A lysine on a target helix stands out at this site, met by polar and nonpolar side chains of a two-helix, 79-residue minibinder. The target is an archaeal methyltransferase small domain-containing protein. Everything said here about binding, structures and outcomes alike, is computed rather than measured.

Target sequence: MGIKNDLEIRLQKLQQQGNFKNYLEQYPTDASTAAYFLIEIYNDGNIGGRSVIDAGTGNGILACGSYLLGAESVTAFDIDPDAIETAKRNCGGVNFMVADVSEISGKYDTWIMNPPFGSVVKHSDRAFIDKAFETSMWIYSIGNAKARDFLRREFSARGDVFREEKVYITVPRIYRHHSYDRARIEAVIFGVRNHSF

Starting binder: MTELERLEAIADEHLFASLELEQERRRSMRELDERGPGLGEEARRLEREFDERAAVADRAFDEAQARVEEQRARIAAAQ

Predicted complex (target, then binder):
């Protein structure tokens, strides 16, 4: 029984108990994929005993998982106060904040983000990338594979991209009217070491 | 600005449009879902409209990205 399997089960319970009302506005990442992503970060040595920040935390699944994996501290922020209220119900032990990314300061070991599709490459999402490089040594994202080339260029300009991995995410709820629709979305995981640290 | 950088900027604009449309679809479908049951025909019509718009946007992005890849190949061949 592996650490990933244990984490996945715990994250599944959060979704099932869930006040995950905003999952359609976030990248719809199931517990299995969230666990996979976090275990990859953990195996890189970048969760256990580390200060972790989860940017655009939404329902808190990545922040909660980081706490469960033994992060020294977990900070998590979202601009939506309803999302933060939900995330607090899902997980204690995390410093949840209602905040815009421009308000974030300090230094962290590890930055994690799973921003909503579309917003990763907009003006506000570039602010997320900029803030990650201002504050954090290790930067991880999971996002829409369409943005792969854009993100690689942005990350490579300011860091060493040591992980770029395509994954397929099973949509937790199928909302399609076509018999041909797949329940899978192609995503890309990046792991980046900040040049400035 | 290099020719590669120009092509990348064009591809990025199409990327932004394609992803923004995807967000618009999700918002629209969520709002319809929240209005309750019995809206199946409206949901199917809306999905078809988004499918048509997405095909156009995705094709534009794919073509722009292909231009980027072609230019990268030309640069690599010249080295």
């Amino acid at each position: 029984m592996g650490i990933k399997n244990d984490l996945e089960i715990r994250l599944q319970k959060l979704q099932q108990q869930g006040n995950f009302k905003n999952y359609l506005e976030q990248y719809p990442t199931d517990a299995s994929t969230a666990a996979y992503f976090l275990i990859e970060i953990y195996n890189d040595g970048n969760i256990g005993g580390r200060s972790v920040i989860d940017a655009g935390t939404g329902n808190g699944i990545l922040a909660c998982g980081s706490y469960l994996l033994g992060a020294e501290s977990v900070t998590a922020f979202d601009i939506d106060p309803d999302a933060i209220e939900t995330a607090k119900r899902n997980c204690g032990g995390v410093n949840f904040m209602v905040a815009d990314v421009s308000e974030i300061s300090g230094k962290y070991d590890t930055w994690i983000m799973n921003p909503p599709f579309g917003s990763v490459v907009k003006h506000s999402d570039r602010a997320f990338i900029d803030k990650a490089f201002e504050t954090s040594m290790w930067i991880y994202s999971i996002g829409n594979a369409k943005a792969r080339d854009f993100l690689r260029r942005e990350f490579s300009a300011r860091g060493d991209v040591f992980r770029e991995e395509k994954v397929y995410i099973t949509v937790p709820r199928i909302y399609r009217h076509h018999s041909y629709d797949r329940a899978r979305i192609e995503a890309v995981i990046f792991g980046v070491r900040n040049h400035s640290f | 600005m290099t020719e590669l950088e120009r092509l990348e900027a064009i591809a990025d604009e199409h990327l932004f449009a394609s992803l923004e449309l995807e967000q618009e679809r999700r918002r629209s479908m969520r709002e319809l879902d929240e209005r309750g049951p019995g809206l199946g025909e409206e949901a199917r019509r809306l999905e078809r409209e988004f499918d048509e718009r997405a095909a156009v946007a995705d094709r534009a992005f794919d073509e722009a990205q292909a231009r980027v890849e072609e230019q990268r190949a030309r640069i690599a061949a010249a080295q």

That lysine is K146. The binder's L15 and L19 rest against it, S18 hydrogen-bonds to it, and D58 pairs with its charge. Each design is made from the running best, initially the starting binder.

What happens with L19F and E22Y on the first helix and R44L on the second?

Prediction: Affinity is lower. Position 19 leaves the target's N144 and K146 for G118, V121 and A147, while position 22 trades a hydrogen bond with N144 for contact with the target's E25. Position 44 makes no lasting contact either way. The binder shifts, perhaps to accommodate the rings, and S18 loses its bond to K146.

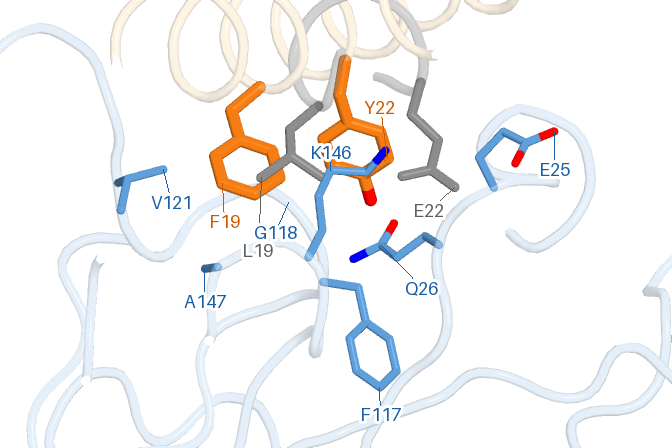
L19F and E22Y near the target's E25, G118, V121 and K146, with old side chains gray, new ones orange and target residues blue. Dashes in these pictures mark polar contacts in a single prediction; a bond that most other predictions lack is treated as absent in the text.

How about E8N, D51L and D58H together?

Prediction: Predicted affinity is far lower. E8 lay against the target's R153, D58 formed a salt bridge with K146, and D51 had no steady partner. The variant cannot be placed reliably. Removing two acids that face positive residues is a plausible cause.

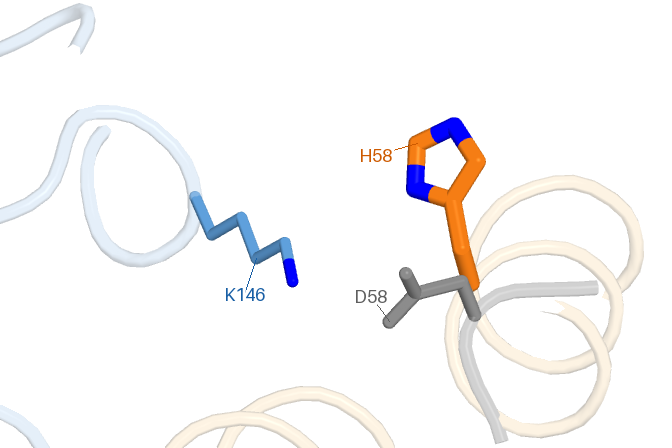
D58H overlaid on the earlier pose, beside the target's K146.

What does D12N, a change from acid to amide, do alone?

Prediction: It gives much lower predicted affinity. D12 touched the target's F150 and paired with R153, and with asparagine no dependable pose emerges. The two side chains are similar in size, so the negative charge probably matters.

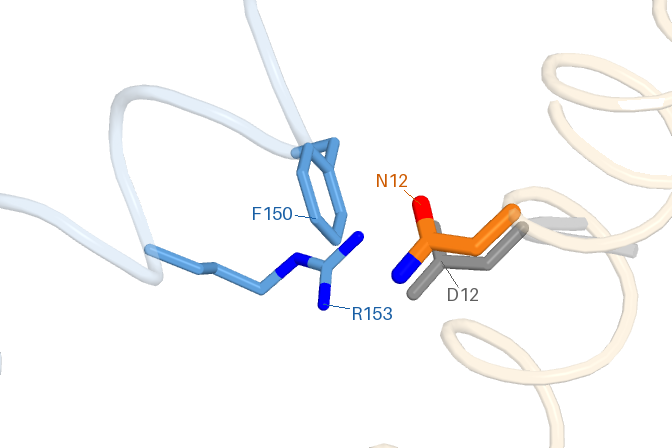
D12N overlaid on the earlier pose, with the target's F150 and R153.

Where do R44K, E47D and D58R take us?

Prediction: To far lower predicted affinity. R44 had no lasting contact and E47 only grazed the target's H177, but D58R puts a positive charge where an acid met K146. Repulsion is a reasonable suspect, although the new pose is uncertain and the mutations are not separated.

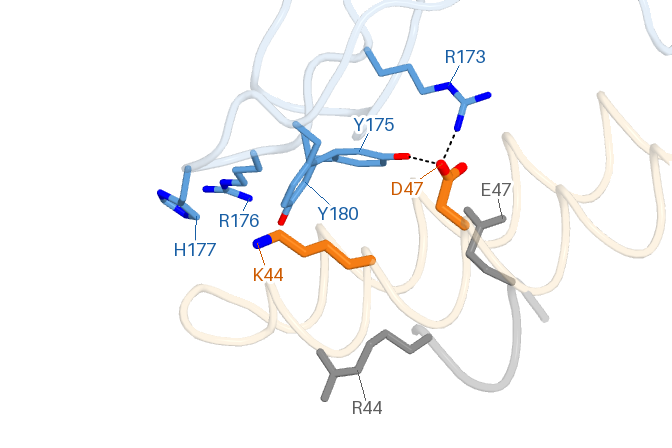
E47D and R44K near the target's R173, Y175, H177 and Y180.

Suppose we combine E8A, E20K and F61W?

Prediction: Affinity comes out lower. K20 and W61 press more closely on the target's G118 and K146, respectively, but A8 hardly reaches R153. The second helix also loses its contacts with the target's D149, including the salt bridge from R72. The losses apparently outweigh the added packing.

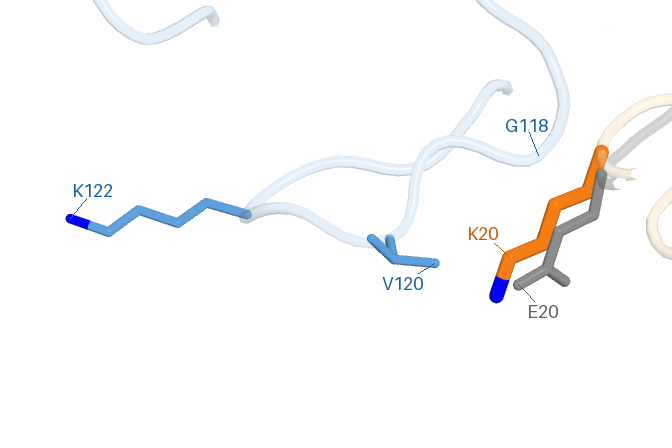
E20K beside the target's G118, V120 and K122.

And F16I, one hydrophobic residue for another?

Prediction: This design has lower predicted affinity. F16 lay against the target's F150, whereas isoleucine meets V121. The binder's D12 also loses F150, and M29 loses the target's Y175. A flat ring seems to suit this aromatic neighbor better than a short, branched chain.

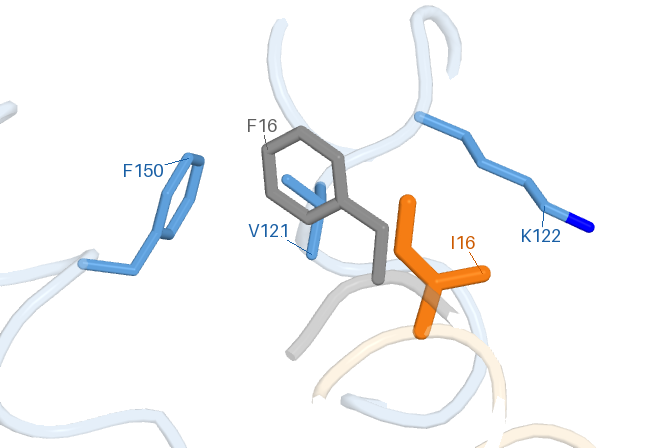
F16I among the target's V121, K122 and F150.

What follows from R30K, which keeps the positive charge?

Prediction: Much lower affinity is expected. R30 leaned on the target's L24, and the lysine variant has no trustworthy pose. Arginine's reach and flat tip may matter, but that single contact hardly explains so large an effect.

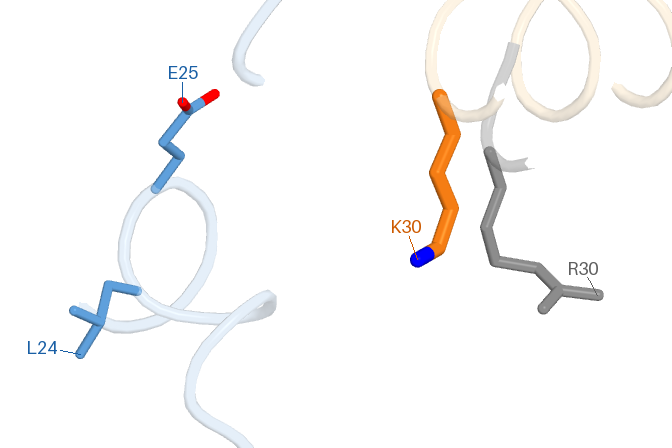
R30K near the target's L24 and E25.

How does A43E fare on the second helix?

Prediction: Its predicted affinity is far lower. The alanine sat against the target's H177, and the variant's placement is unresolved. A long, charged side chain may not fit where a methyl group did.

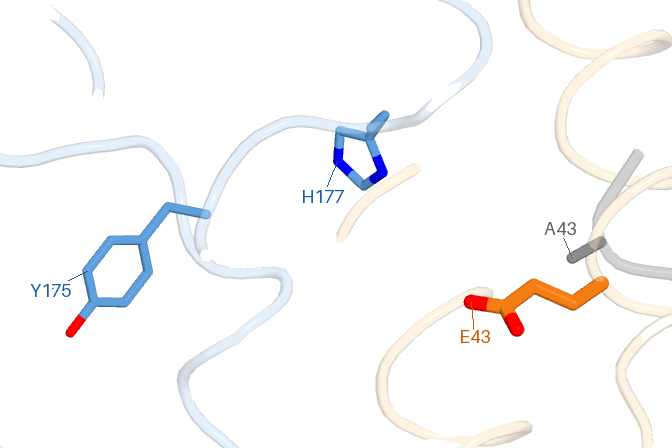
A43E beside the target's Y175 and H177.

What would you expect from L15E, E20H and E47L?

Prediction: Affinity is far lower. L15 nestled among the target's K146, A147 and F150, while E20 and E47 merely brushed G118 and H177. No reliable pose results. Burying a charge in the leucine's place could be costly, though that mutation is not tested alone.

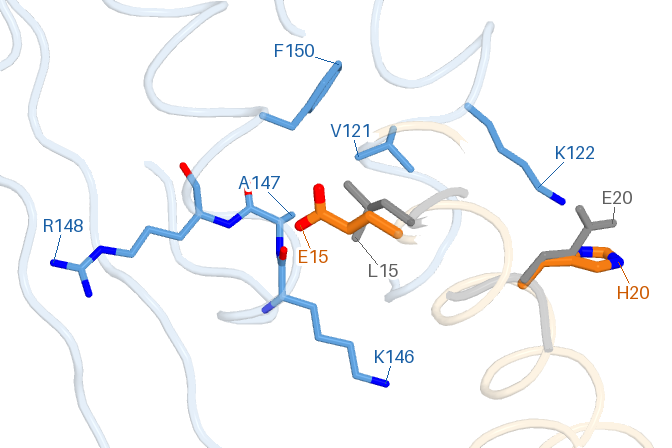
L15E and E20H overlaid on the earlier pose, with the target's K122, K146, A147 and F150.

What about E69F, toward the end of the second helix?

Prediction: Predicted affinity is higher, and this becomes the running best. E69 held a negative charge near the target's D149, another acid. Phenylalanine scarcely touches D149, so relief of repulsion is a likelier explanation than new packing. The pose shifts, and the binder's Q65 gains a hydrogen bond to D149.

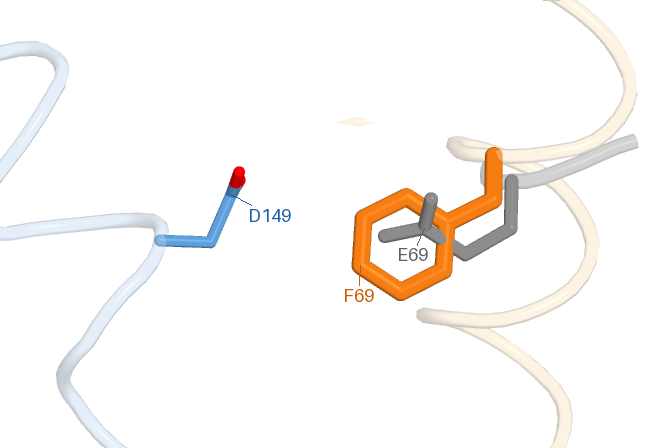
E69F beside the target's D149.

With F69 carried forward, what does G36F do in the binder's loop?

Prediction: It leaves predicted affinity much lower. Glycine lightly touched the target's H177, and the variant cannot be positioned with confidence. The turn may need glycine's small size or backbone freedom.

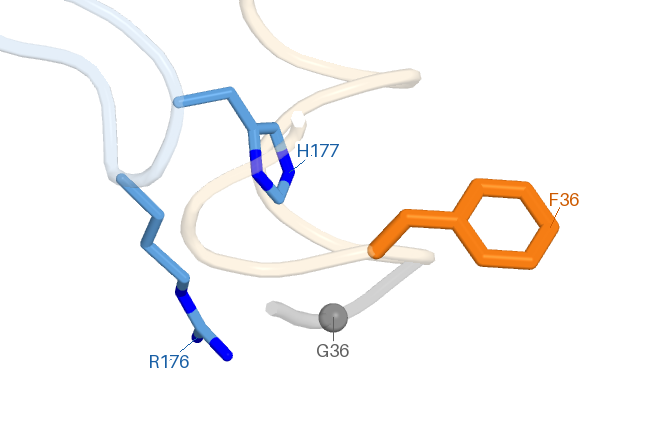
G36F overlaid on the earlier pose, near the target's R176 and H177.

How do R25H, E47D and Q65M work together?

Prediction: Affinity is higher, and all three join the running best. E47 skimmed the target's R173 and Y175, whereas the shorter D47 hydrogen-bonds to S179. M65 still lies against D149 but gives up glutamine's hydrogen bond, and position 25 has no steady partner before or after. The binder's R30 replaces M29 against Y175, P37 meets the target's R176, and F61 leaves K146. The new hydrogen bond may help, but no single mutation can take the credit.

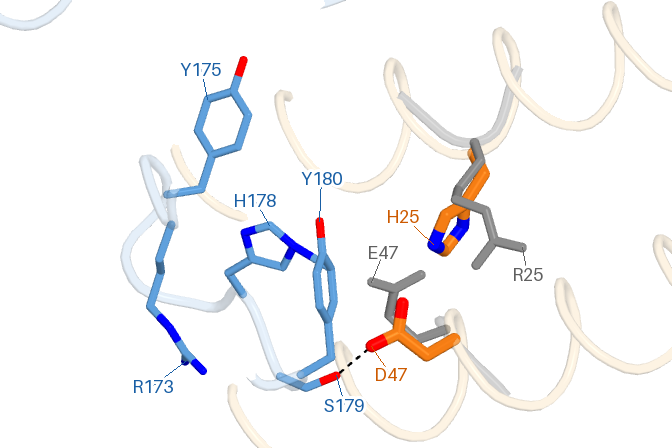
E47D and R25H, with the target's R173, Y175 and S179.

What if we now make L15Q, S18W and E20F?

Prediction: Far lower predicted affinity follows. L15 fitted against the target's K146, A147 and F150, S18 hydrogen-bonded to K146, and E20 grazed the loop from G118 to V120. The new pose is uncertain. Both polar replacements of L15 accompany large losses, suggesting a need for a nonpolar residue, though tryptophan could also crowd K146.

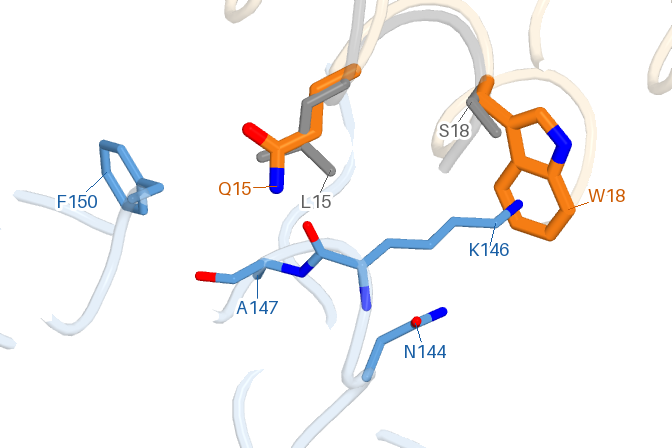
L15Q and S18W overlaid on the earlier pose, with the target's N144, K146, A147 and F150.

Back in the loop, what comes of G36Q?

Prediction: Predicted affinity is lower. In the running best, the G36 backbone hydrogen-bonds to the target's H177, while glutamine keeps no lasting contact. The binder's M29 and F61 regain contacts, but E8 loses its salt bridge to R153, and R26 and R30 leave the target's P28 and Y175. As with G36F, the turn appears to prefer glycine.

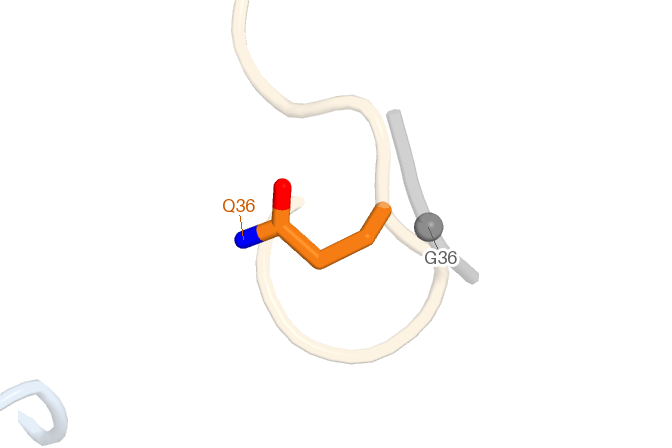
G36Q with the old binder overlaid on the new pose, and no target residue near enough to draw.

Where do E22T, R30E and D33W leave the design?

Prediction: With much lower predicted affinity. E22 bonded to the target's N144 and K146, R30 rested on Y175, and D33 held R176 through hydrogen bonds and a salt bridge. In the shifted pose, T22 and E30 have no steady partners and W33 meets the target's Y23. Losing several anchors at once probably explains the drop.

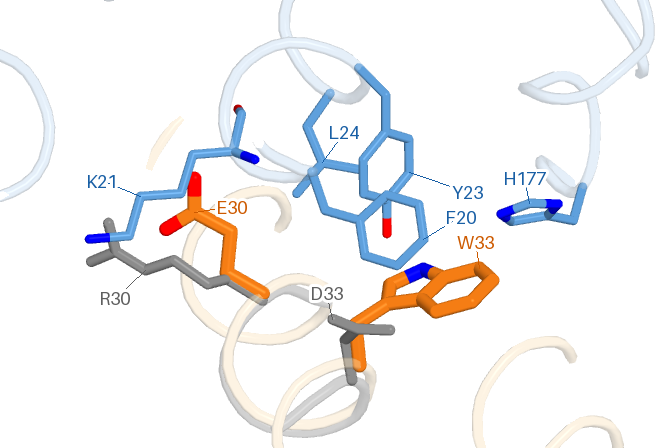
D33W and R30E with the old binder overlaid on the new pose, showing the target's Y23, L24 and H177.

What is the effect of L39F, R44Q and R72Y?

Prediction: Affinity ends up far lower. L39 lay against the target's H177 and R44 just reached S179. R72 formed a salt bridge with D149, despite sitting near the positive R153. The variant has no dependable pose, so the lost bridge and crowding at H177 both remain possible causes.

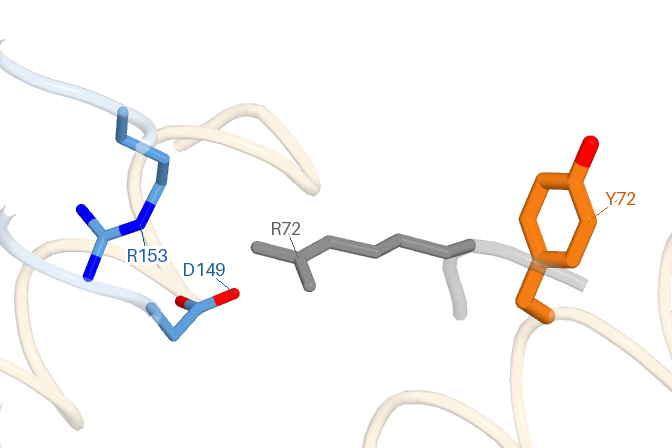
R72Y overlaid on the earlier pose, beside the target's D149 and R153.

And if E20D shortens an acid by one carbon?

Prediction: Predicted affinity is essentially unchanged, and the running best keeps E20. Glutamate brushed the target's G118, S119 and V120, while aspartate settles against G118. With the charge preserved, this small adjustment seems to matter little.

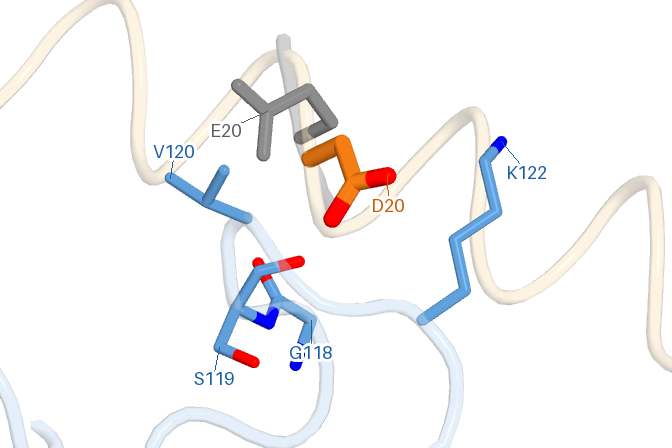
E20D near the target's G118, S119, V120 and K122.

The best design overall carries R25H, E47D, Q65M and E69F. Its interface is modelled with confidence, and its predicted affinity is far higher than the starting binder's.

Final binder: MTELERLEAIADEHLFASLELEQEHRRSMRELDERGPGLGEEARRLDREFDERAAVADRAFDEAMARVFEQRARIAAAQ

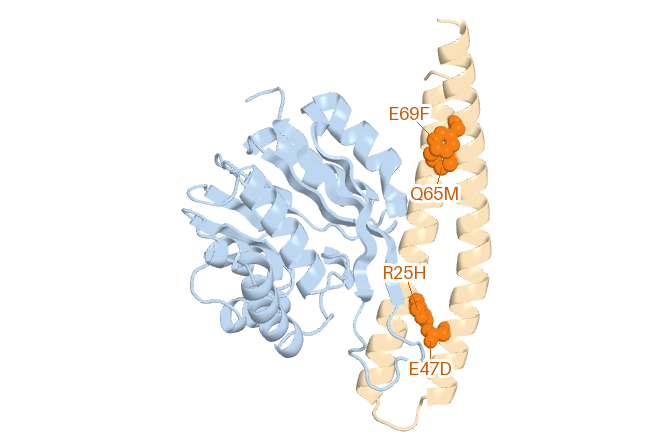
The final complex, with the target pale blue, the binder pale orange and the side chains changed from the start as orange spheres.

So what does this target want? The predictions favor matched charges along its helix: binder acids at 8 and 12 for R153, acids at 22 and 58 with a small hydrogen-bonding serine at 18 for K146, and arginine at 72 for D149. Amid these, they favor leucines at 15 and 19 and an aromatic ring at 16, covering the target's surface around K146 and F150.

Against the target's loop from Y175 to S179, the favored binder offers arginine at 30, aspartates at 33 and 47, glycine at 36, leucine at 39 and a small alanine at 43. Single mutations support the choices at 12, 16, 30, 36, 43 and 69, while the rest are inferred from contacts and combined mutations. The predictions argue against an acid at 69 beside D149, polar residues at 15, larger side chains at 36 or 43, and giving up the salt bridges.